Notes on a designed minibinder and a putative glyoxylase

The surface we study lies on a putative glyoxylase; the sequence below may be only one domain of it. The binder covers the exposed backbone of two target strands and the loops around them. It is a mixed surface: greasy in several patches, charged in others, with strand backbone open to pairing.

The target sequence is: MGIAGKMTASMIHHVSLGVRDLSLSGAFYDAALGALGLRRVFEDATAVGYGLTDGEDLLCLKLRPDAAPPGPGFHLAFAAPSRAAVDAFHRAALRVGGSDNGAPGLRPEYEENYYAAFLIDPDGHRIEAVSKGPSD

The binder is a minibinder of 77 residues, built from short strands and helices.

The starting binder sequence is: VRRFYNEEPPNPAGYVEIVLRYPDGRRETFLIRSGEDLLEAYDNSDDPALRRLREALESSVRIAVPNDDEWRRRRAQ

In silico complex, binder last:
Amino acid sequence: MGIAGKMTASMIHHVSLGVRDLSLSGAFYDAALGALGLRRVFEDATAVGYGLTDGEDLLCLKLRPDAAPPGPGFHLAFAAPSRAAVDAFHRAALRVGGSDNGAPGLRPEYEENYYAAFLIDPDGHRIEAVSKGPSD
Amino acid sequence: VRRFYNEEPPNPAGYVEIVLRYPDGRRETFLIRSGEDLLEAYDNSDDPALRRLREALESSVRIAVPNDDEWRRRRAQ
Repeated sequence: MGIAGKMTASMIHHVSLGVRDLSLSGAFYDAALGALGLRRVFEDATAVGYGLTDGEDLLCLKLRPDAAPPGPGFHLAFAAPSRAAVDAFHRAALRVGGSDNGAPGLRPEYEENYYAAFLIDPDGHRIEAVSKGPSD
Repeated sequence: VRRFYNEEPPNPAGYVEIVLRYPDGRRETFLIRSGEDLLEAYDNSDDPALRRLREALESSVRIAVPNDDEWRRRRAQ
């Protein structure tokens, strides 16, 4: 790598979602994202962050008592390491305040090997876990 | 799409924040109210900020939002 280095500098550092109740949403995302290998890496009285490394969140929940999800046509997808993780993401979150928005399964209309599950979180945010590898 | 460069945006209801970080540590935050804001980023070829958002969305490997083709396909269902 020369002095110029990599020029792909602009990257999504994190995404933030407004939530009405950090305790409730924290329990939900602990279960859902925990199935995908993500954990809490930051938290204080007004925010909880999830990621892989302490202090470096990929998703931030921000406390907002009047929080609302964005309108139609937007949802947030997380990479899953396996189809089993997609299954676990969906199953675990339904036990902790989540609503089903599409059971785990192949979505060949999106692309080959696209295996995904869809949830609605306690505030109405639409989220997805997706594995694009071959069958487990 | 409302945009904030190297500053903390207000935290309004009904928006999701997509935060880009540059190598020099500066941040750019985009407030997304719906899939229409994403379509604006994909459909507006000459706005440098929207091009940066589109490129970031296309290059992300762990967190994604629907790109124009996926959003249109899902709406058609």

On the target, the two strands run from His13 to Gly18 and from Phe74 to Ala79. Ile12, Leu17, Leu58 and Phe74 supply greasy patches, and Lys62 and Arg64 supply positive charge. On the binder, strand 2 runs beside the target's His13 to Ser16, and strand 4 beside His75 to Ala79. Helix 1 reaches Phe74, and the binder's Glu8 and Glu17 both form salt bridges with the target's Lys62.

Structures and binding outcomes here are all computed, by scoring modelled interfaces, and none is measured. Whether any of these designs really binds is unknown. Each design below is compared with the working design, meaning the best one so far.

After A64G + P66F, the binder is predicted to bind more tightly. Both residues sit in strand 4. Gly64 keeps the backbone pairing that Ala64 has with the target's Ala77. Pro66 only packs against His75, whereas Phe66 packs on His75 and Ala77 and adds a backbone hydrogen bond to His75. A plausible reason is that proline is poorly suited to strand pairing, while phenylalanine also offers a broad greasy face. The two substitutions arrive together, so the credit stays shared. This becomes the working design.

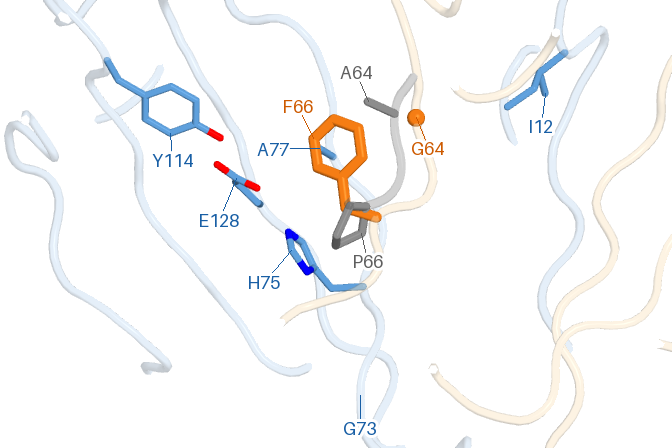
Close-up of P66F and A64G, with the old side chains in gray, the new ones in orange and the target's residues, including His75 and Ala77, in blue. In every panel, a dashed line is a polar contact in that particular model; some don't hold up in repeat predictions, and the text doesn't count them.

The affinity conferred by L38S + E55N is predicted to trail that of the working design by a wide margin. Leu38, in helix 1, packs on the target's Phe74; Ser38 makes no steady contact. Glu55, in helix 2, is only marginally near Ser10, and Asn55 loses even that. The backbone bonds from Arg33 to Gly71 and from Gly35 to Pro72 also disappear. Serine is probably too small and polar to replace leucine beside an aromatic ring, though the pair is not separated. The working design stays.

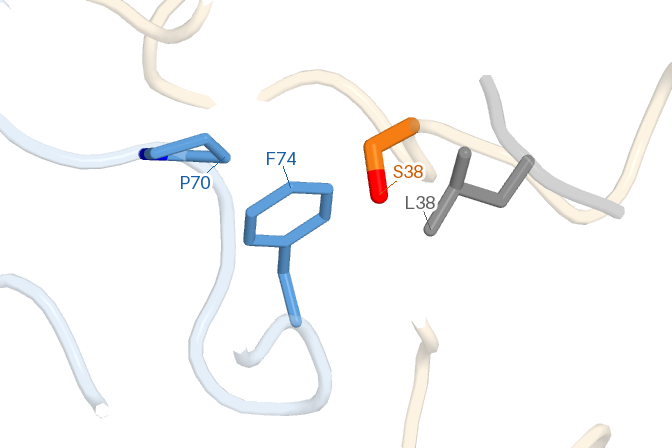
Close-up of L38S, with the old binder laid onto the new pose, beside the target's Pro70 and Phe74.

By prediction, R33I + F66E appears to compromise binding severely. In the working design, Arg33 pairs through its backbone with the target's Gly71, and Phe66 packs on His75 and Ala77. With both changed, the model settles on no trustworthy arrangement, so there are no new contacts to interpret. Glutamate brings charge where an aromatic side chain was packing, which may contribute, but the share of each substitution is unknown. The working design is unchanged.

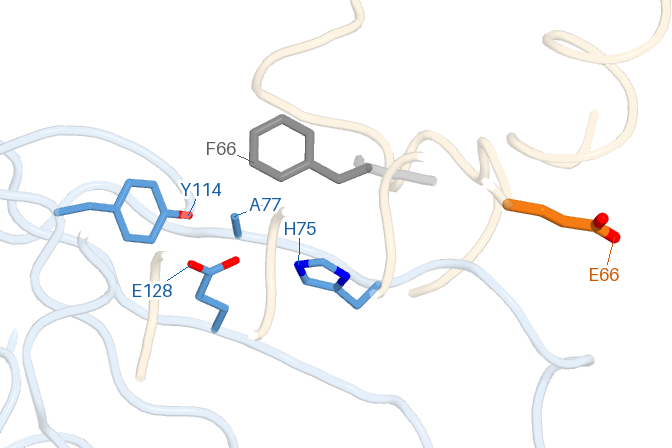
Close-up of F66E, with the variant laid onto the earlier design's pose, near the target's His75 and Ala77.

The binder bearing N11L is predicted to engage the target more tightly than the working design does. Residue 11 lies in a loop before strand 2. Asn11 packs on the target's Arg64; Leu11 instead packs on Ser16, Leu17 and Lys62, while its backbone bonds to Arg64. The likely gain is greasy contact with Leu17 and with the carbon chain of Lys62, which a polar asparagine supplies less well. Since this is a single substitution, the predicted gain belongs to it. N11L is carried forward.

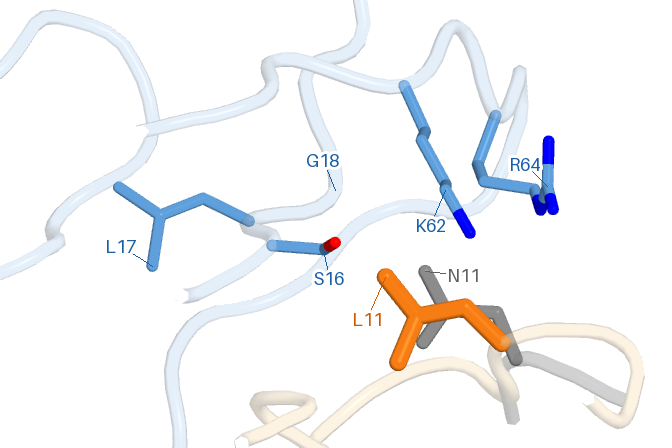
Close-up of N11L, with the target's Ser16, Leu17, Lys62 and Arg64 among the residues drawn.

It is binding to the target that is assessed for the G14S + E17K variant, and it is predicted to bind less strongly than the working design. Gly14, in a loop, pairs by backbone with the target's Ala68; Ser14 packs on Ala68, and its side chain bonds to the backbone of Pro69. Glu17, in strand 2, has a salt bridge with Lys62, whereas Lys17 places like charge there. That repulsion is a reasonable suspect, though Ser14 may share the blame. The working design stays.

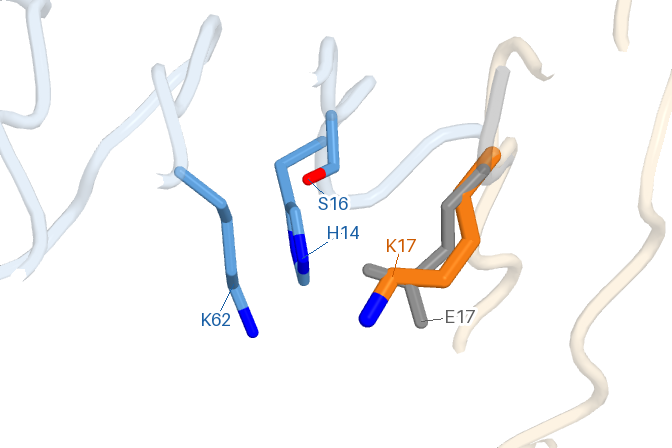
Close-up of E17K, with the target's His14, Ser16 and Lys62.

After G14F + A56E, the binder is predicted to bind far more loosely. Gly14 has its backbone pairing with Ala68, and Ala56, in helix 2, packs on the target's Met11. Again the model gives no arrangement we can trust, so the new contacts cannot be read. Both replacements are much larger, and one is charged; crowding is possible, but nothing here separates them. The working design remains in place.

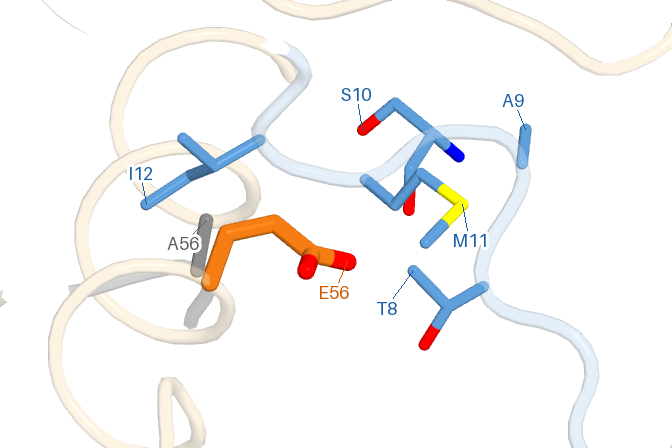
Close-up of A56E, with target residues from Thr8 to Ile12.

The affinity conferred by L11Y is predicted to trail that of the working design. Leu11 packs on Ser16, Leu17 and Lys62 of the target; Tyr11 makes no steady contact. Small gains appear elsewhere, such as Arg62 packing on Leu52, but Arg72 loses Tyr110. Tyrosine is larger and carries a hydroxyl, so it may not settle into the space that leucine uses. Leu11 is kept.

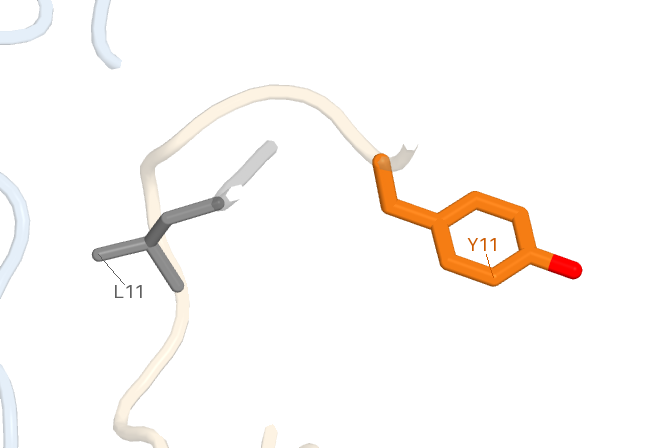
Close-up of L11Y, with the old binder laid onto the new pose; no target residue is close enough to be drawn.

By prediction, Y22E appears to be neutral. Tyr22, in strand 2, packs on the target's Ala9, and Glu22 makes no steady contact at all. Leu11 also loses its packing on Lys62, while Arg62 gains Leu52. Packing against a side chain as small as alanine probably contributes little, so its loss costs little. The working design keeps Tyr22.

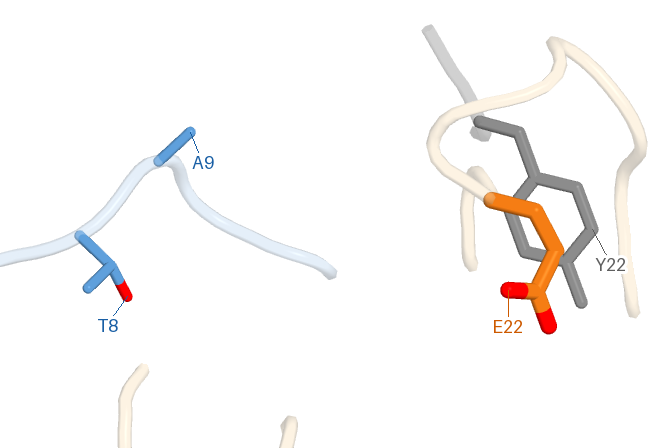
Close-up of Y22E, with the target's Thr8 and Ala9.

The binder bearing V19S + F66S is predicted to engage the target about as tightly as the working design does. Ser19, in strand 2, keeps the backbone pairing with His13 and His14 and still packs on His14. Ser66 gives up the packing of Phe66 on His75 and Ala77, but keeps the backbone pairing and adds hydrogen bonds to His75. These polar contacts may offset the lost packing. The substitutions are not carried forward.

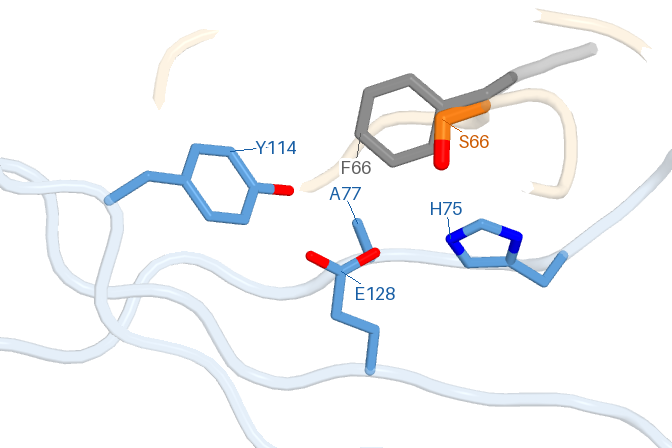
Close-up of F66S, with the target's His75, Ala77, Tyr114 and Glu128.

It is binding to the target that is assessed for the L20F + I32K variant, and it is predicted to bind far less strongly than the working design. Leu20, in strand 2, packs on the target's Ile12, and Ile32, in strand 3, packs on Phe74. The variant has no reliable modelled arrangement. Lysine puts charge where a greasy side chain met Phe74, a likely problem, but the bulkier Phe20 cannot be excluded. The working design stands.

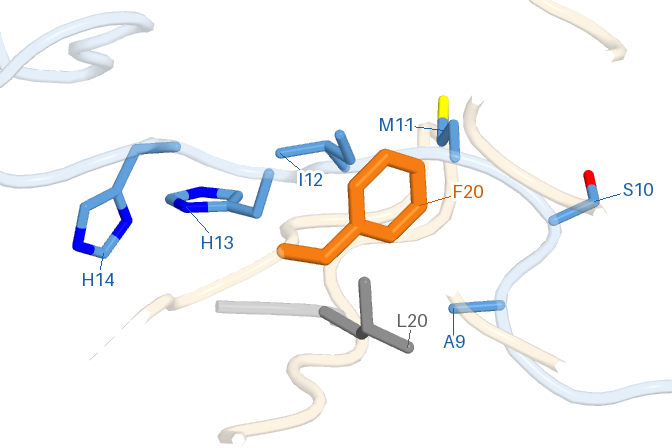
Close-up of L20F, with the variant laid onto the earlier design's pose, near target residues from Ala9 to His14.

After G14E, the binder is predicted to bind more loosely. Glu14 packs on the target's Ala68 but loses the backbone pairing that Gly14 has there, although neighbouring Ala13 picks one up. Leu11 loses its packing on Ser16, Leu17 and Lys62. The larger, charged side chain may disturb the loop and draw Leu11 away. Gly14 is kept.

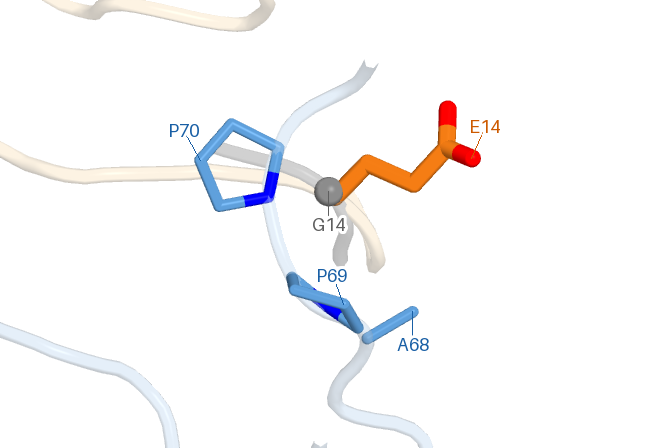
Close-up of G14E, with the target's Ala68, Pro69 and Pro70.

The affinity conferred by E36D + G64K is predicted to equal, more or less, that of the working design. Residue 36, in helix 1, has no steady target contact in either form. Lys64 keeps the backbone pairing with the target's Ala77 and adds packing on it. That extra contact brings no visible predicted gain, and the contacts do not explain why. The working design does not change.

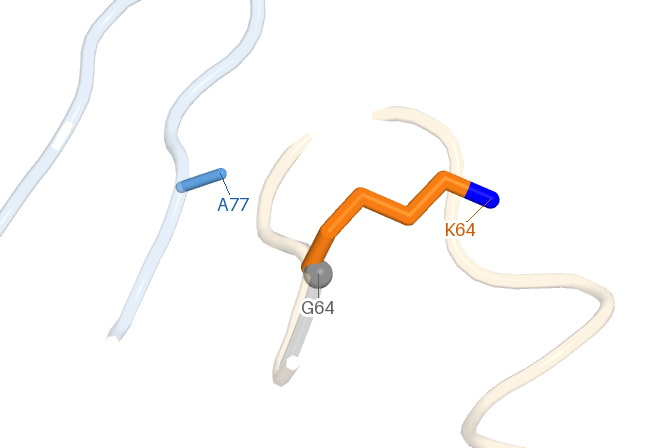
Close-up of G64K, with the target's Ala77.

By prediction, E8Y + F66I appears to boost binding. Glu8, in a loop, has a salt bridge with the target's Lys62; Tyr8 makes no steady contact. Ile66 keeps both the backbone pairing with His75 and the packing on His75 and Ala77. Elsewhere, Asp68 gains packing on Gly73 and a side-chain hydrogen bond to the backbone of Phe74, while Arg72 loses Tyr110. The contacts do not show which substitution helps. Both are carried forward.

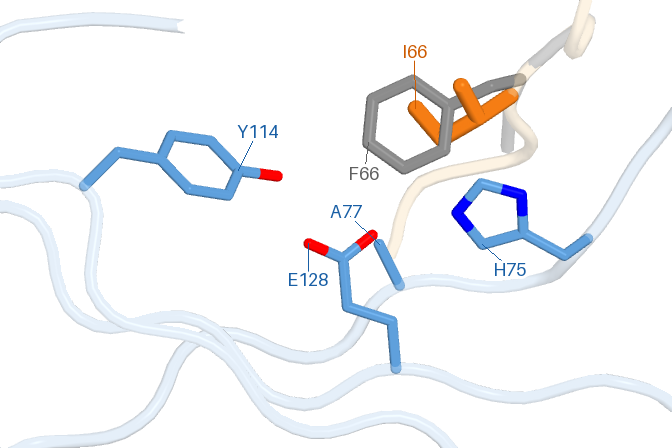
Close-up of F66I, with the target's His75, Ala77, Tyr114 and Glu128.

The binder bearing L57F + D68S is predicted to engage the target less tightly than the working design does. Phe57, in helix 2, packs on the target's Ile12, which Leu57 only grazes. Asp68, in helix 3, bonds to Gly73, Phe74 and His75, but Ser68 is left with slight contact to His75. Serine is shorter and uncharged, so it probably cannot replace the aspartate's bonds, although Phe57 is not cleared. The working design stays.

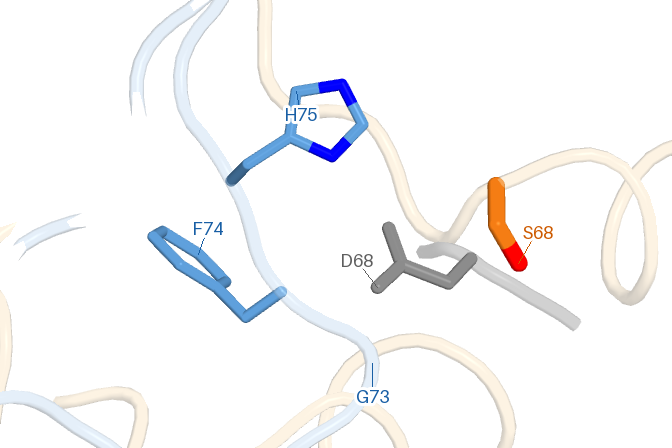
Close-up of D68S, with the target's Gly73, Phe74 and His75.

It is binding to the target that is assessed for the L57R variant, and it is predicted to bind far less strongly than the working design. Arg57 loses the slight contact of Leu57 with Ile12. Nearby, Ile18 stops packing on Ile12, and Arg21 loses its hydrogen bond to His13, despite some new contacts from Arg52 and Ala56. A long, charged side chain probably suits this greasy patch poorly. Leu57 is kept.

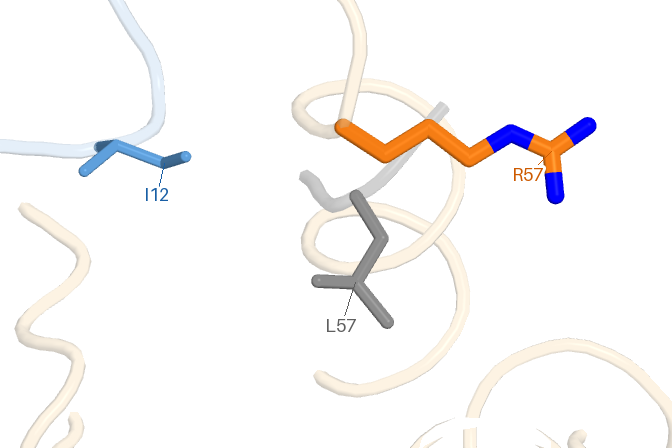
Close-up of L57R, with the target's Ile12.

After I18A + S59Y, the binder is predicted to bind more loosely. Ile18, in strand 2, packs on the target's Ile12; Ala18 has only slight contact with His14 and Val15. Ser59, in helix 2, bonds through its side chain to the backbone of Ser10, whereas Tyr59 packs on Lys6. Alanine is probably too short to fill isoleucine's place, but the effect of Tyr59 is not isolated. The working design is retained.

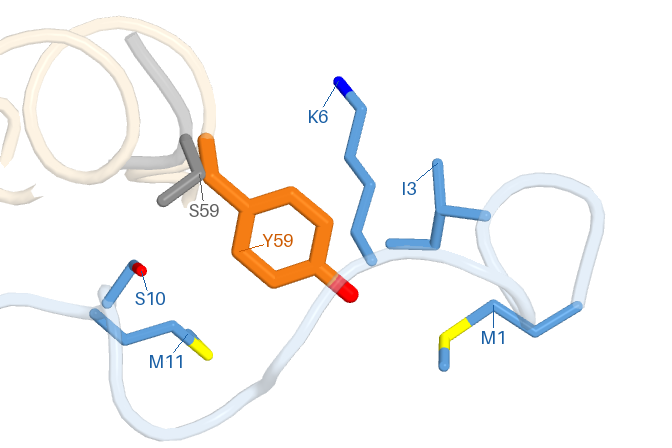
Close-up of S59Y, with the target's Lys6, Ser10 and Met11 among the residues drawn.

The best design overall therefore carries E8Y, N11L, A64G and P66I relative to the start, and it is predicted to bind far more strongly than the starting binder.

The final binder sequence is: VRRFYNEYPPLPAGYVEIVLRYPDGRRETFLIRSGEDLLEAYDNSDDPALRRLREALESSVRIGVINDDEWRRRRAQ

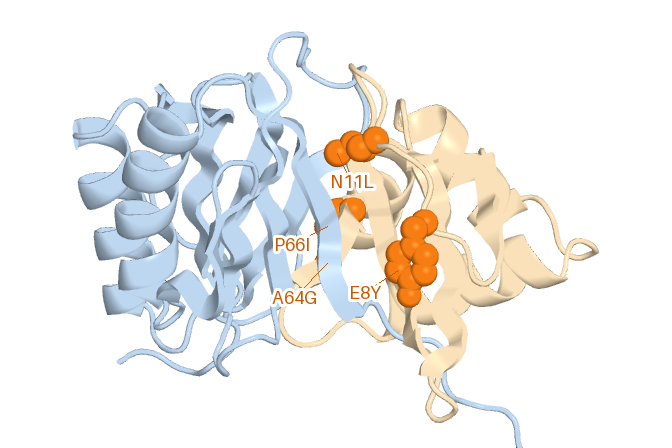
The whole final complex, with the target in pale blue, the binder in pale orange and the side chains that differ from the start as orange spheres.

What does this target want from a binder? The predictions favor strands that pair with its backbone near His13 to Ser16 and His75 to Ala79, with greasy side chains between them. The clearest lesson is at position 11, where leucine beside Leu17 and Lys62 is preferred to both asparagine and tyrosine. At 57, leucine is preferred to arginine. Near Ile12 and Phe74, the predictions also favor keeping Ile18, Leu20, Ile32 and Leu38, though each was changed only alongside another residue.

Position 66 favors a residue that can pair with His75 and pack there: phenylalanine and isoleucine both appear in improved designs, and serine is tolerated in combination. Proline and glutamate look less suitable, with the same caution about paired changes. Glycine suits position 14: glutamate alone weakens predicted binding, and serine and phenylalanine appear only in weaker pairs. Glu17 facing Lys62 and Asp68 near Gly73 to His75 also seem worth keeping. Positions 22 and 64 look more forgiving. Above all, the predictions favor avoiding charge against the greasy patches, and positive charge beside Lys62.